# Varying a minibinder against beta-phosphoglucomutase

The target was bacterial beta-phosphoglucomutase: MKQAVIFDMDGVLVASGPAHKASWQMLARRHGLNISDQQFSGTFGMASREIIRQLWGDVSPDRVSALDDEKEAIYRELITGMVPLMIGAREVLAALAQAAFVLAVATSGPPANMNLVLDETRLRPFFAAAVNSFDVPRGKPAPDVFLGAAERLGVPPRQCLVIEDAPVGVEAALAAGMRVAALAGTHAPATLAAAGAHRVVSRLAEIQPALVNELLTVAR

The starting minibinder was: VPYADLSPDEREARAMYREQIYRVLLKDEREYEERKRAAGEPTLGPRENEARLMRIFRRMTSDL

The two are predicted to dock like this:
């Protein structure tokens, strides 16, 4: 019976928060937006489309796509050559693989972001499946990215543990019928627990085979 | 987390982030100035431009 661990990328495998924040600030500046610190702080935790709506107002879907593409290109420019791998990520992936868990990465990011990260960090060999936003019709909090990963792994959702760092990702994992361990940092432990995370941890190093077995056994 | 409580690796990571942000910011501002110069618009002097860039940079990195 195969069991899987499905990793989010941003905030789980890579410490990407500062680069994503800077990419939005640079995008806004390039387009001459004079945004107060208060207005910008009010966008934290929002999906890309909602951030664009807050900063640019109602713009066409094509304009939304173009701005998001530009923002992600800035993000890639910021991390190229120094992808900020999360402390403990490689060690956890190695330990889980040695314990015969099947591993996947599932991200809300575009394929260019996923490929840059997996290529520069050399993490790709750990993953039997890698799912990005272009692979599925709906993004988080819809379960699509996690269900797509489980399908590619050939593992039923009840045998999958998701590793996430955000409430919308916890929601997506629950909607997929999966167990979820949340990594606190960007979001407080209480916020992640309130979203329904089955376990909240403070470091990736805590995601050892024993914890995964515990969380997946209870699911039965 | 206060800077004094960061590990050496965490301090290095923050420094690398700040350096990359500054590098991309400088590139963007150089391109902006070139567009203004090509269009015949006024540009800032070197000292005034440096002060402006430092204000922008500090705002962008306030969480680092």
């Amino acid at each position: 019976m195969k069991q899987a661990v499905i990793f989010d990328m941003d905030g789980v495998l890579v410490a990407s928060g500062p680069a994503h924040k800077a990419s939005w600030q640079m995008l806004a500046r390039r387009h001459g937006l004079n945004i107060s610190d208060q207005q910008f702080s009010g966008t934290f935790g929002m999906a890309s489309r909602e951030i664009i709506r807050q900063l640019w107002g109602d713009v066409s879907p094509d304009r939304v796509s173009a701005l998001d593409d530009e923002k992600e290109a800035i993000y890639r420019e910021l991390i190229t050559g120094m992808v900020p791998l999360m402390i403990g990520a490689r060690e956890v992936l190695a330990a889980l693989a040695q314990a015969a868990f099947v591993l996947a990465v599932a991200t809300s990011g575009p394929p260019a972001n996923m490929n840059l990260v997996l290529d520069e960090t050399r993490l790709r060999p750990f993953f039997a499946a890698a799912v990005n936003s272009f692979d599925v019709p709906r993004g988080k909090p819809a379960p699509d990215v996690f269900l797509g990963a489980a399908e590619r792994l050939g593992v039923p959702p009840r045998q999958c543990l998701v590793i996430e760092d955000a409430p919308v990702g916890v929601e997506a994992a629950l909607a997929a019928g999966m167990r979820v361990a949340a990594l606190a940092g960007t979001h407080a432990p209480a916020t992640l627990a309130a979203a329904g995370a089955h376990r909240v941890v403070s470091r990736l190093a805590e995601i050892q085979p024993a914890l995964v077995n515990e969380l997946l056994t209870v699911a039965r | 987390v206060p800077y004094a409580d960061l590990s050496p690796d965490e301090r290095e990571a923050r420094a690398m982030y700040r350096e990359q942000i500054y590098r991309v910011l400088l590139k963007d501002e150089r391109e902006y100035e070139e567009r203004k110069r090509a269009a015949g618009e006024p540009t800032l002097g070197p000292r005034e431009n440096e002060a402006r860039l430092m204000r922008i940079f500090r705002r962008m990195t306030s969480d680092l």

Nothing was measured at the bench; all structures and effects on binding are computed predictions.

## 1. I56Q/L64M

In the starting binder, I56 on helix 2 had no steady partner, and the terminal L64 rested on target P18. Editing both was predicted to diminish binding. M64 kept that contact and Q56 only grazed target M26. The binder gained hydrogen bonds to target K21 but lost the one from Y17 to the backbone of target A15, perhaps a poor trade.

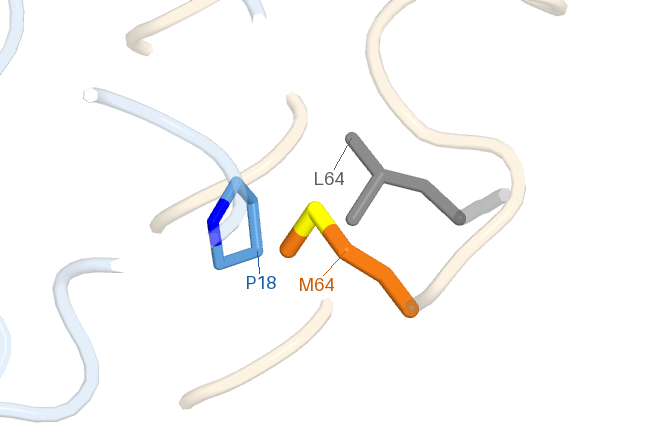
L64M beside target P18, with the old side chain gray, the new one orange and target residues blue. Throughout, dashed lines are the polar contacts of just the one model drawn; the text goes by what most predictions agree on, which may be fewer bonds.

## 2. L25Q/K27H

On helix 1, binder L25 brushed target M26, while K27 formed a salt bridge with target E77. The calculation strongly disfavored this design and could not place it reliably. Histidine is shorter than lysine and mostly neutral, so it probably gave up the bridge, though the polar glutamine may also have cost something.

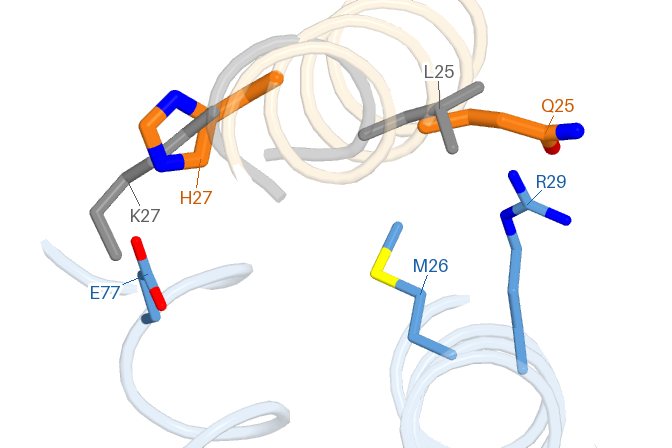
L25Q/K27H superimposed on the earlier pose, near target M26, R29 and E77.

## 3. Q20G/R59E

Binder Q20 hydrogen-bonded to the target backbone at L78 and T80 and lay against M82; R59, on helix 2, paired with target D37. Predicted binding diminished. The pose shifted, G20 hardly reached target L78, and E59 found no lasting partner. Removing one side chain and reversing a charge opposite an aspartate could each have contributed.

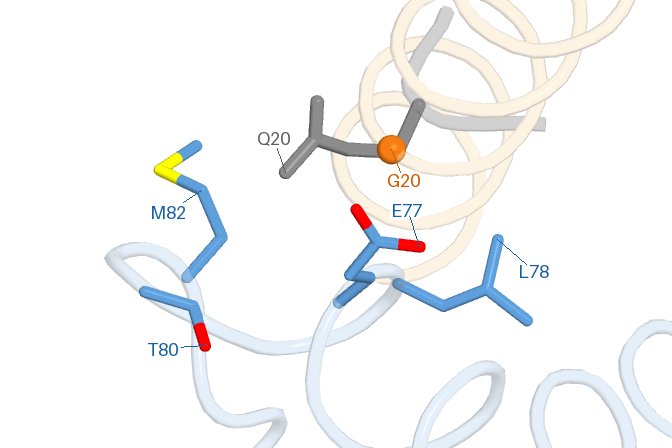
Q20G with target E77, L78, T80 and M82.

## 4. E10S/I21K

Both edits fell on helix 1, where E10 leaned on target I87 and I21 lightly touched target A22 and L78. The pair was heavily disfavored, and no dependable pose emerged. A lysine charge among nonpolar neighbors is a plausible cause, but its effect cannot be separated from the shortening of residue 10.

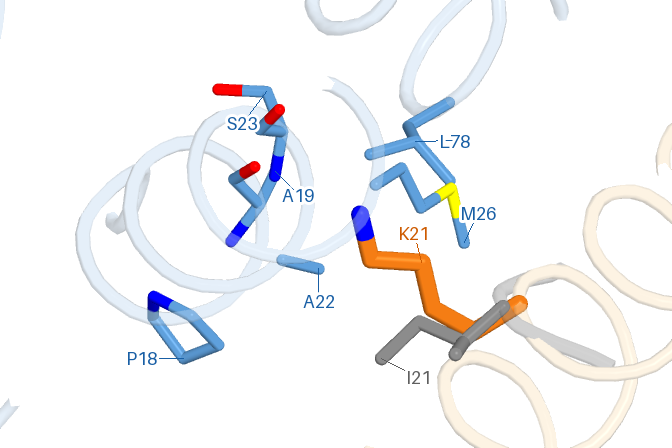
I21K overlaid on the earlier pose, near target A19, A22, M26 and L78.

## 5. Y17I/R23Y

Binder Y17 lay against target P18, A19 and P84 and hydrogen-bonded to the backbone of A15, whereas binder R23 had no consistent contact. The edits were predicted to diminish binding, so the start remained the best design so far. The new placement was uncertain. Isoleucine offers neither tyrosine's ring nor its hydroxyl, which makes position 17 the likelier explanation.

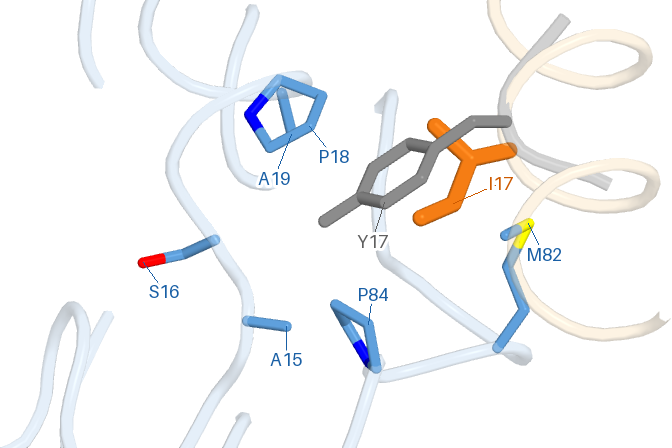
Y17I among target A15, P18, A19 and P84.

## 6. A13L/Q20N

Binder A13, on helix 1, had no steady contact, and Q20 held the target backbone at L78 and T80. This design was predicted to boost binding greatly, and both edits were carried forward. L13 reached target A15, P84 and I87, while N20 bonded to the backbone of target L78 and M82. The pose shifted, and binder S7 gained contacts with target G88, A89 and R90. Covering a nonpolar patch with leucine probably helped, although neither edit was tested alone.

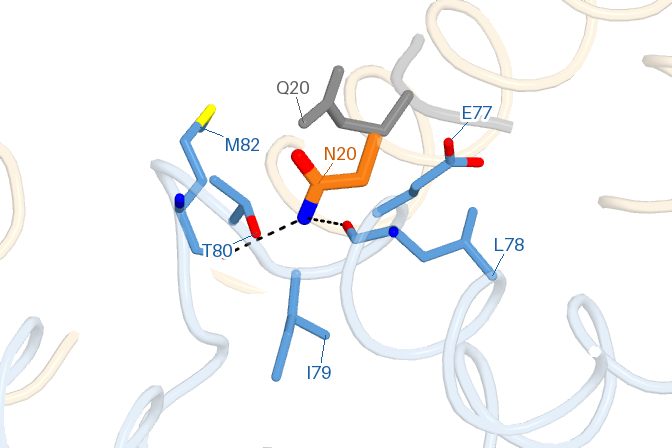
Q20N beside target L78, I79, T80 and M82.

## 7. Y3V/D63E

Near the binder's two ends, Y3 rested on target T121 and D63 formed a salt bridge with target K21. The calculation disfavored the pair relative to design 6. V3 made no stable contact, E63 scarcely met target K21, and binder S7 lost its hold on target G88 through R90. Both ends seem to have loosened, even though the charge at 63 was preserved.

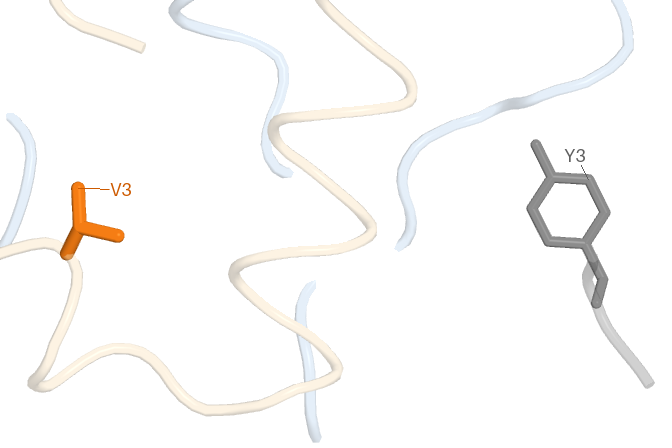
Y3V with the old binder superimposed on the new pose and no target residue close enough to draw.

## 8. N20D/D28N

Binder N20 bonded to the backbone of target L78 and M82; D28 paired with target R30 but also sat near the like-charged E77. Predicted binding diminished sharply, leaving no trustworthy pose. Aspartate cannot donate hydrogen bonds to backbone carbonyls as an amide can, which may explain the result, though this design alone could not exclude a cost from D28N.

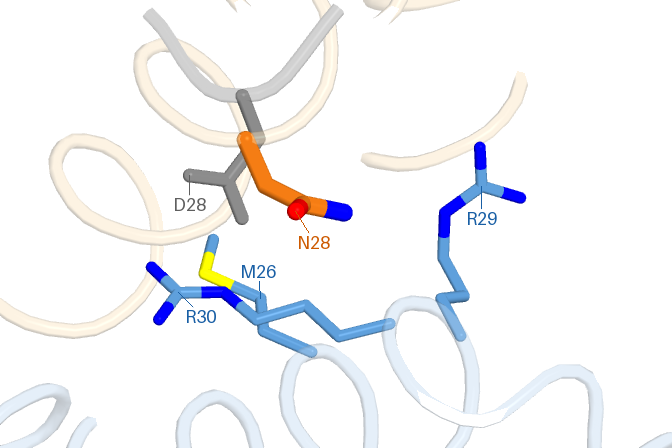
D28N overlaid on the earlier pose, with target M26, R29 and R30.

## 9. D5P/N20E

D5, in the binder's opening loop, just reached target R90, while N20 made its bonds to the target backbone. These edits were strongly disfavored, and the binder's position was left unresolved. A second acid at 20 faring so poorly suggests that this site dislikes negative charge, although proline may also have constrained the loop.

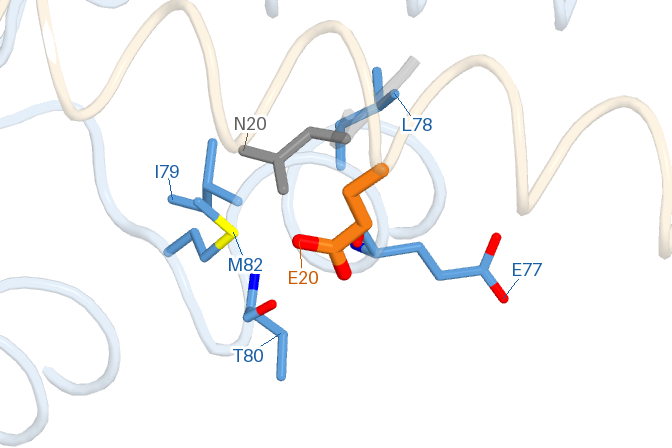
N20E on the earlier pose, beside target L78, T80 and M82.

## 10. L13A/V24F

Binder L13 covered target A15, P84 and I87, and V24 nestled among target M26, E77 and L78. The combination was predicted to diminish binding severely. With no reliable pose, the reasons are inferred: alanine would give up leucine's packing, and phenylalanine may be too bulky for the space valine filled.

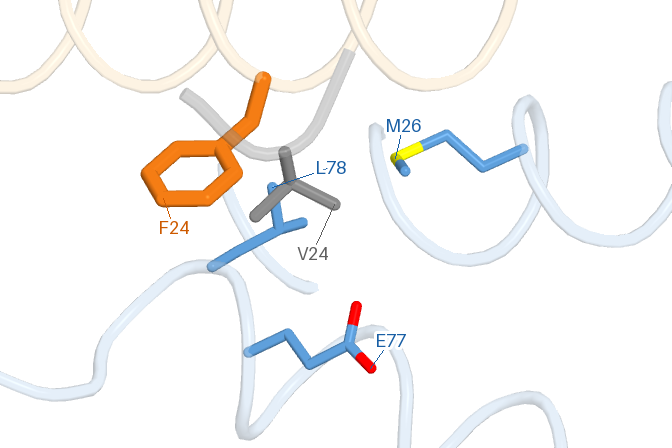
V24F among target M26, E77 and L78.

## 11. S7T/E19R

Binder S7 fitted against target I87 and G88 and hydrogen-bonded to A89, R90 and E91, while binder E19 lay on target M82. The calculation had no real preference, and design 6 stayed. T7 lost the serine's network, R19 only skimmed target M82, and binder L13 lost some packing. Binder Y17 and K27 gained packing on target A19 and E77, respectively, but the contacts do not readily explain so even a result.

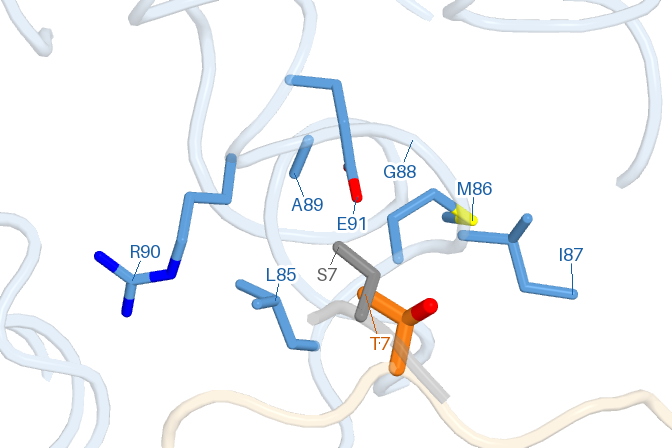
S7T beside the target stretch from L85 to E91.

## 12. E19K/I56S

Binder E19 touched target M82, and I56 now lay against target R29. Predicted binding was essentially unchanged, and neither edit was kept. K19 had no steady partner, whereas S56 hydrogen-bonded to target R29. That bond and new packing elsewhere, including binder D9 on target I87, may have offset the contacts that binder S7 lost.

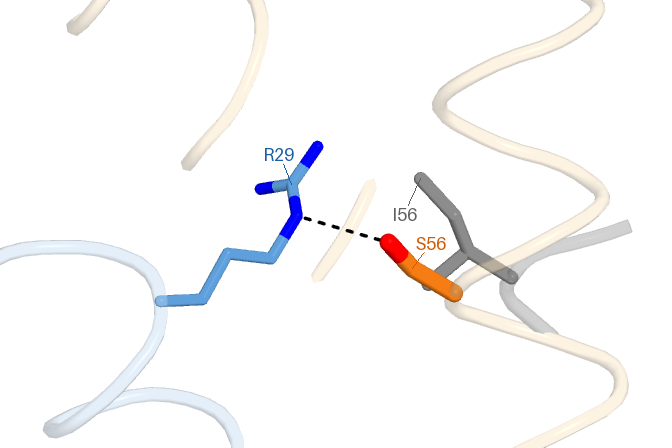
I56S next to target R29.

## 13. Y32K/G45T

Neither Y32 on helix 1 nor G45 in the binder's connecting loop had a regular contact with the target. The calculation favored the pair, making this the best design so far. T45 still made no contact, and K32 came near target R29, a pairing that would ordinarily repel. The contacts do not account for the gain.

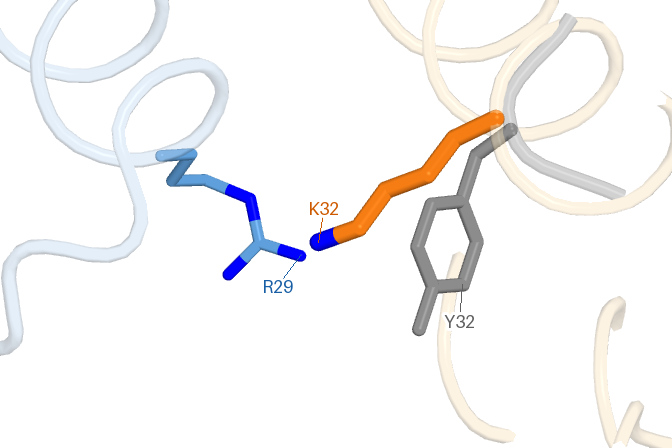
Y32K near target R29.

## 14. N20M/D28N

Binder N20 both packed against target L78 and M82 and bonded to their backbone, and D28 formed a salt bridge with target R30. Together the edits were predicted to boost binding, and both were kept. M20 settled against target L78, I79, M82 and P84, while N28 only grazed target M26 and R30. Binder R23 gained a hydrogen bond to the backbone of target L78.

Broader nonpolar packing probably outweighed the lost polar contacts. Since design 8 also carried D28N, position 20 looks like the main difference between them, though the edits at 32 and 45 had intervened.

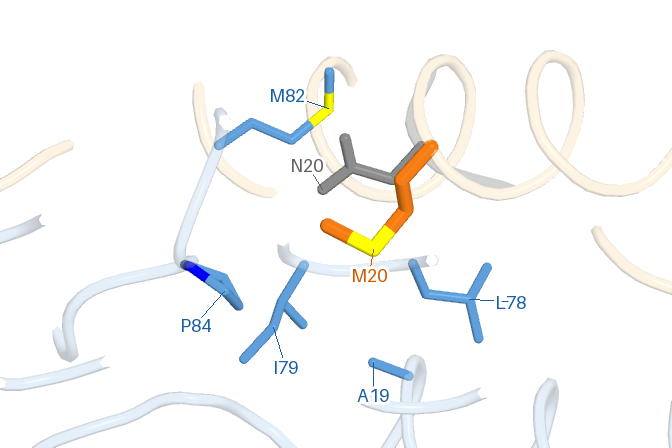
N20M among target L78, I79, M82 and P84.

## 15. S7D/V24D

Binder S7 engaged the target from I87 to E91, and V24 sat against target M26, E77 and L78. Compared with design 14, this one was strongly disfavored and had no credible placement. Each aspartate would approach a target glutamate, E91 or E77, and D24 would also put charge into a largely nonpolar contact.

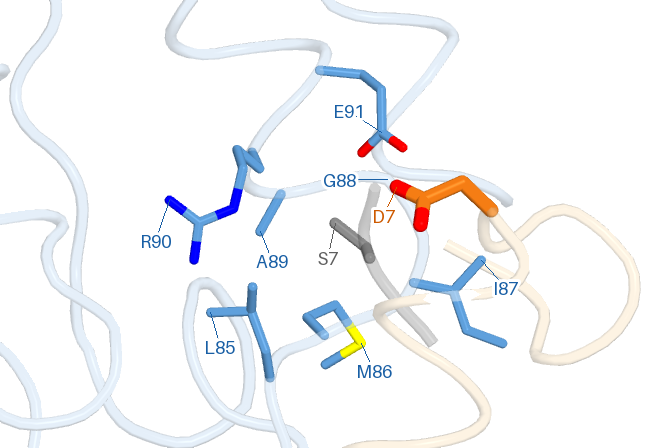
S7D superimposed on the earlier pose, along target L85 to E91.

## 16. A4L/L25Q

The backbone of binder A4 hydrogen-bonded to target R90, and L25 made glancing contact with target M26. Binding was predicted to diminish steeply, with the pose left in doubt. Leucine may have crowded the opening loop. However, L25Q also appeared in design 2, so L25 could matter more than its slight contact suggests.

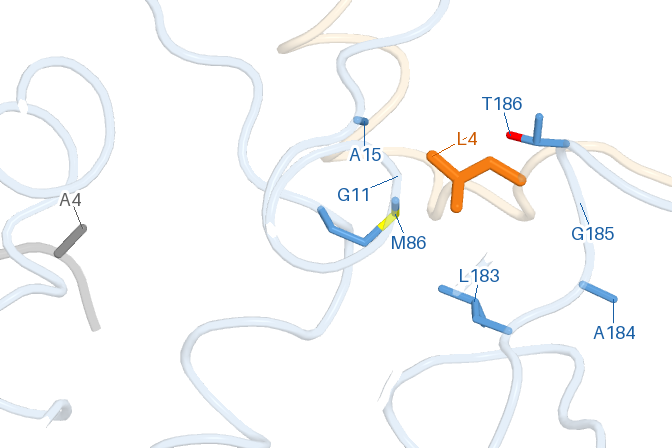
A4L on the earlier pose, near target M86, A184, G185 and T186.

## 17. Y3I/K27N

Binder Y3 skimmed target R90, R122, P125 and F126, while K27 lay along target E77 in a salt bridge. The calculation disfavored these edits by a wide margin and gave no firm pose. As in design 2, removing the lysine opposite that glutamate is a likely cause, though it was never isolated.

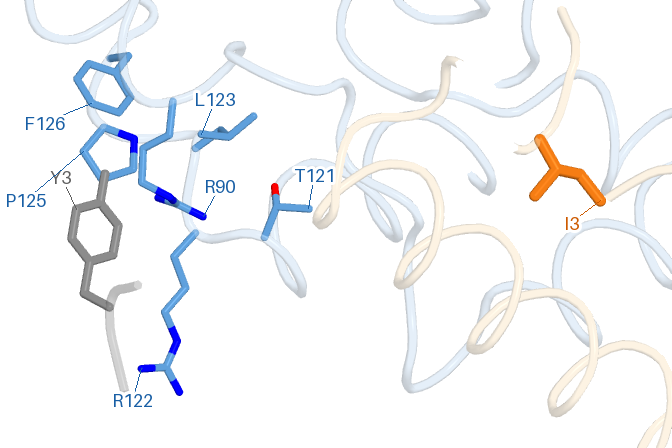
Y3I overlaid on the earlier pose, with target R90, R122, P125 and F126.

## 18. Y3D/I56D

Binder Y3 had only those light contacts, and I56 rested on target R29. Predicted binding stayed about level, and the edits were not retained. D56 kept the packing and added a salt bridge to target R29, while D3 had no lasting contact and binder S7 lost part of its network. The gain and losses may have canceled.

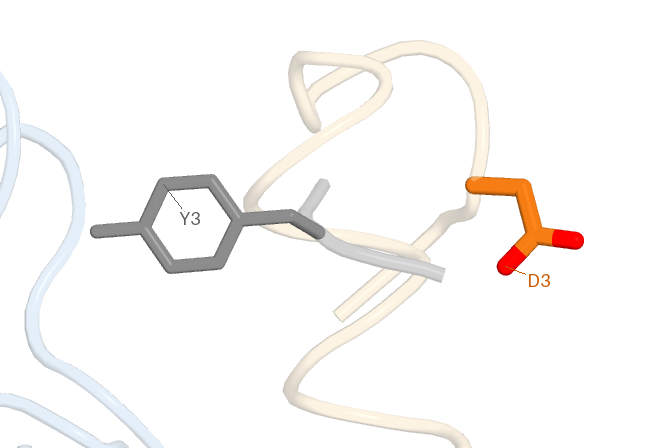
Y3D with the old binder overlaid on the new pose and no target residue within drawing range.

## What the predictions favor

The best overall was design 14, which carried A13L/Q20M/D28N/Y32K/G45T and was strongly favored over the start, with a confidently modeled interface.

Its sequence was: VPYADLSPDERELRAMYREMIYRVLLKNEREKEERKRAAGEPTLTPRENEARLMRIFRRMTSDL

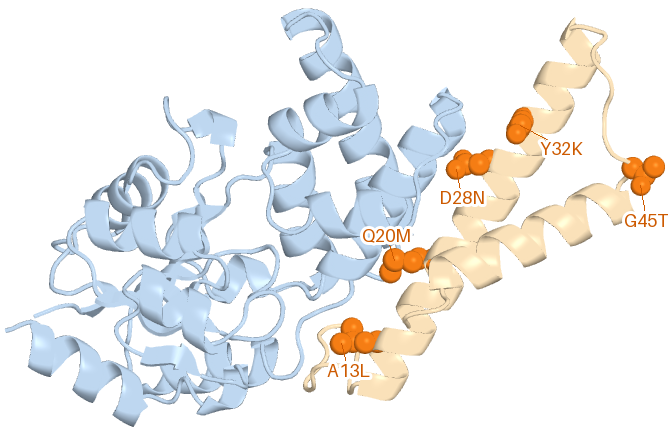
The final complex, with the target pale blue, the binder pale orange and side chains that differ from the start as orange spheres.

The predictions favored a largely nonpolar face on binder helix 1: leucine at 13 against target P84 and I87, tyrosine at 17 reaching the backbone of target A15, methionine at 20 against target L78, I79 and M82, and a compact valine at 24 beside target M26. Around this core, the favored design had a small serine at 7 hydrogen-bonding to target A89 through E91, and binder K27, R59 and D63 paired with target E77, D37 and K21, respectively. Binder positions 19 and 56 looked more permissive, and the salt bridge from 28 was dispensable alongside M20.

The calculation argued against acids or glycine at binder position 20, charge at 21, charge or bulk at 24, glutamine at 25, and the loss of L13, Y17 or K27. Because every edit came with a partner, these preferences for single positions remain inferences.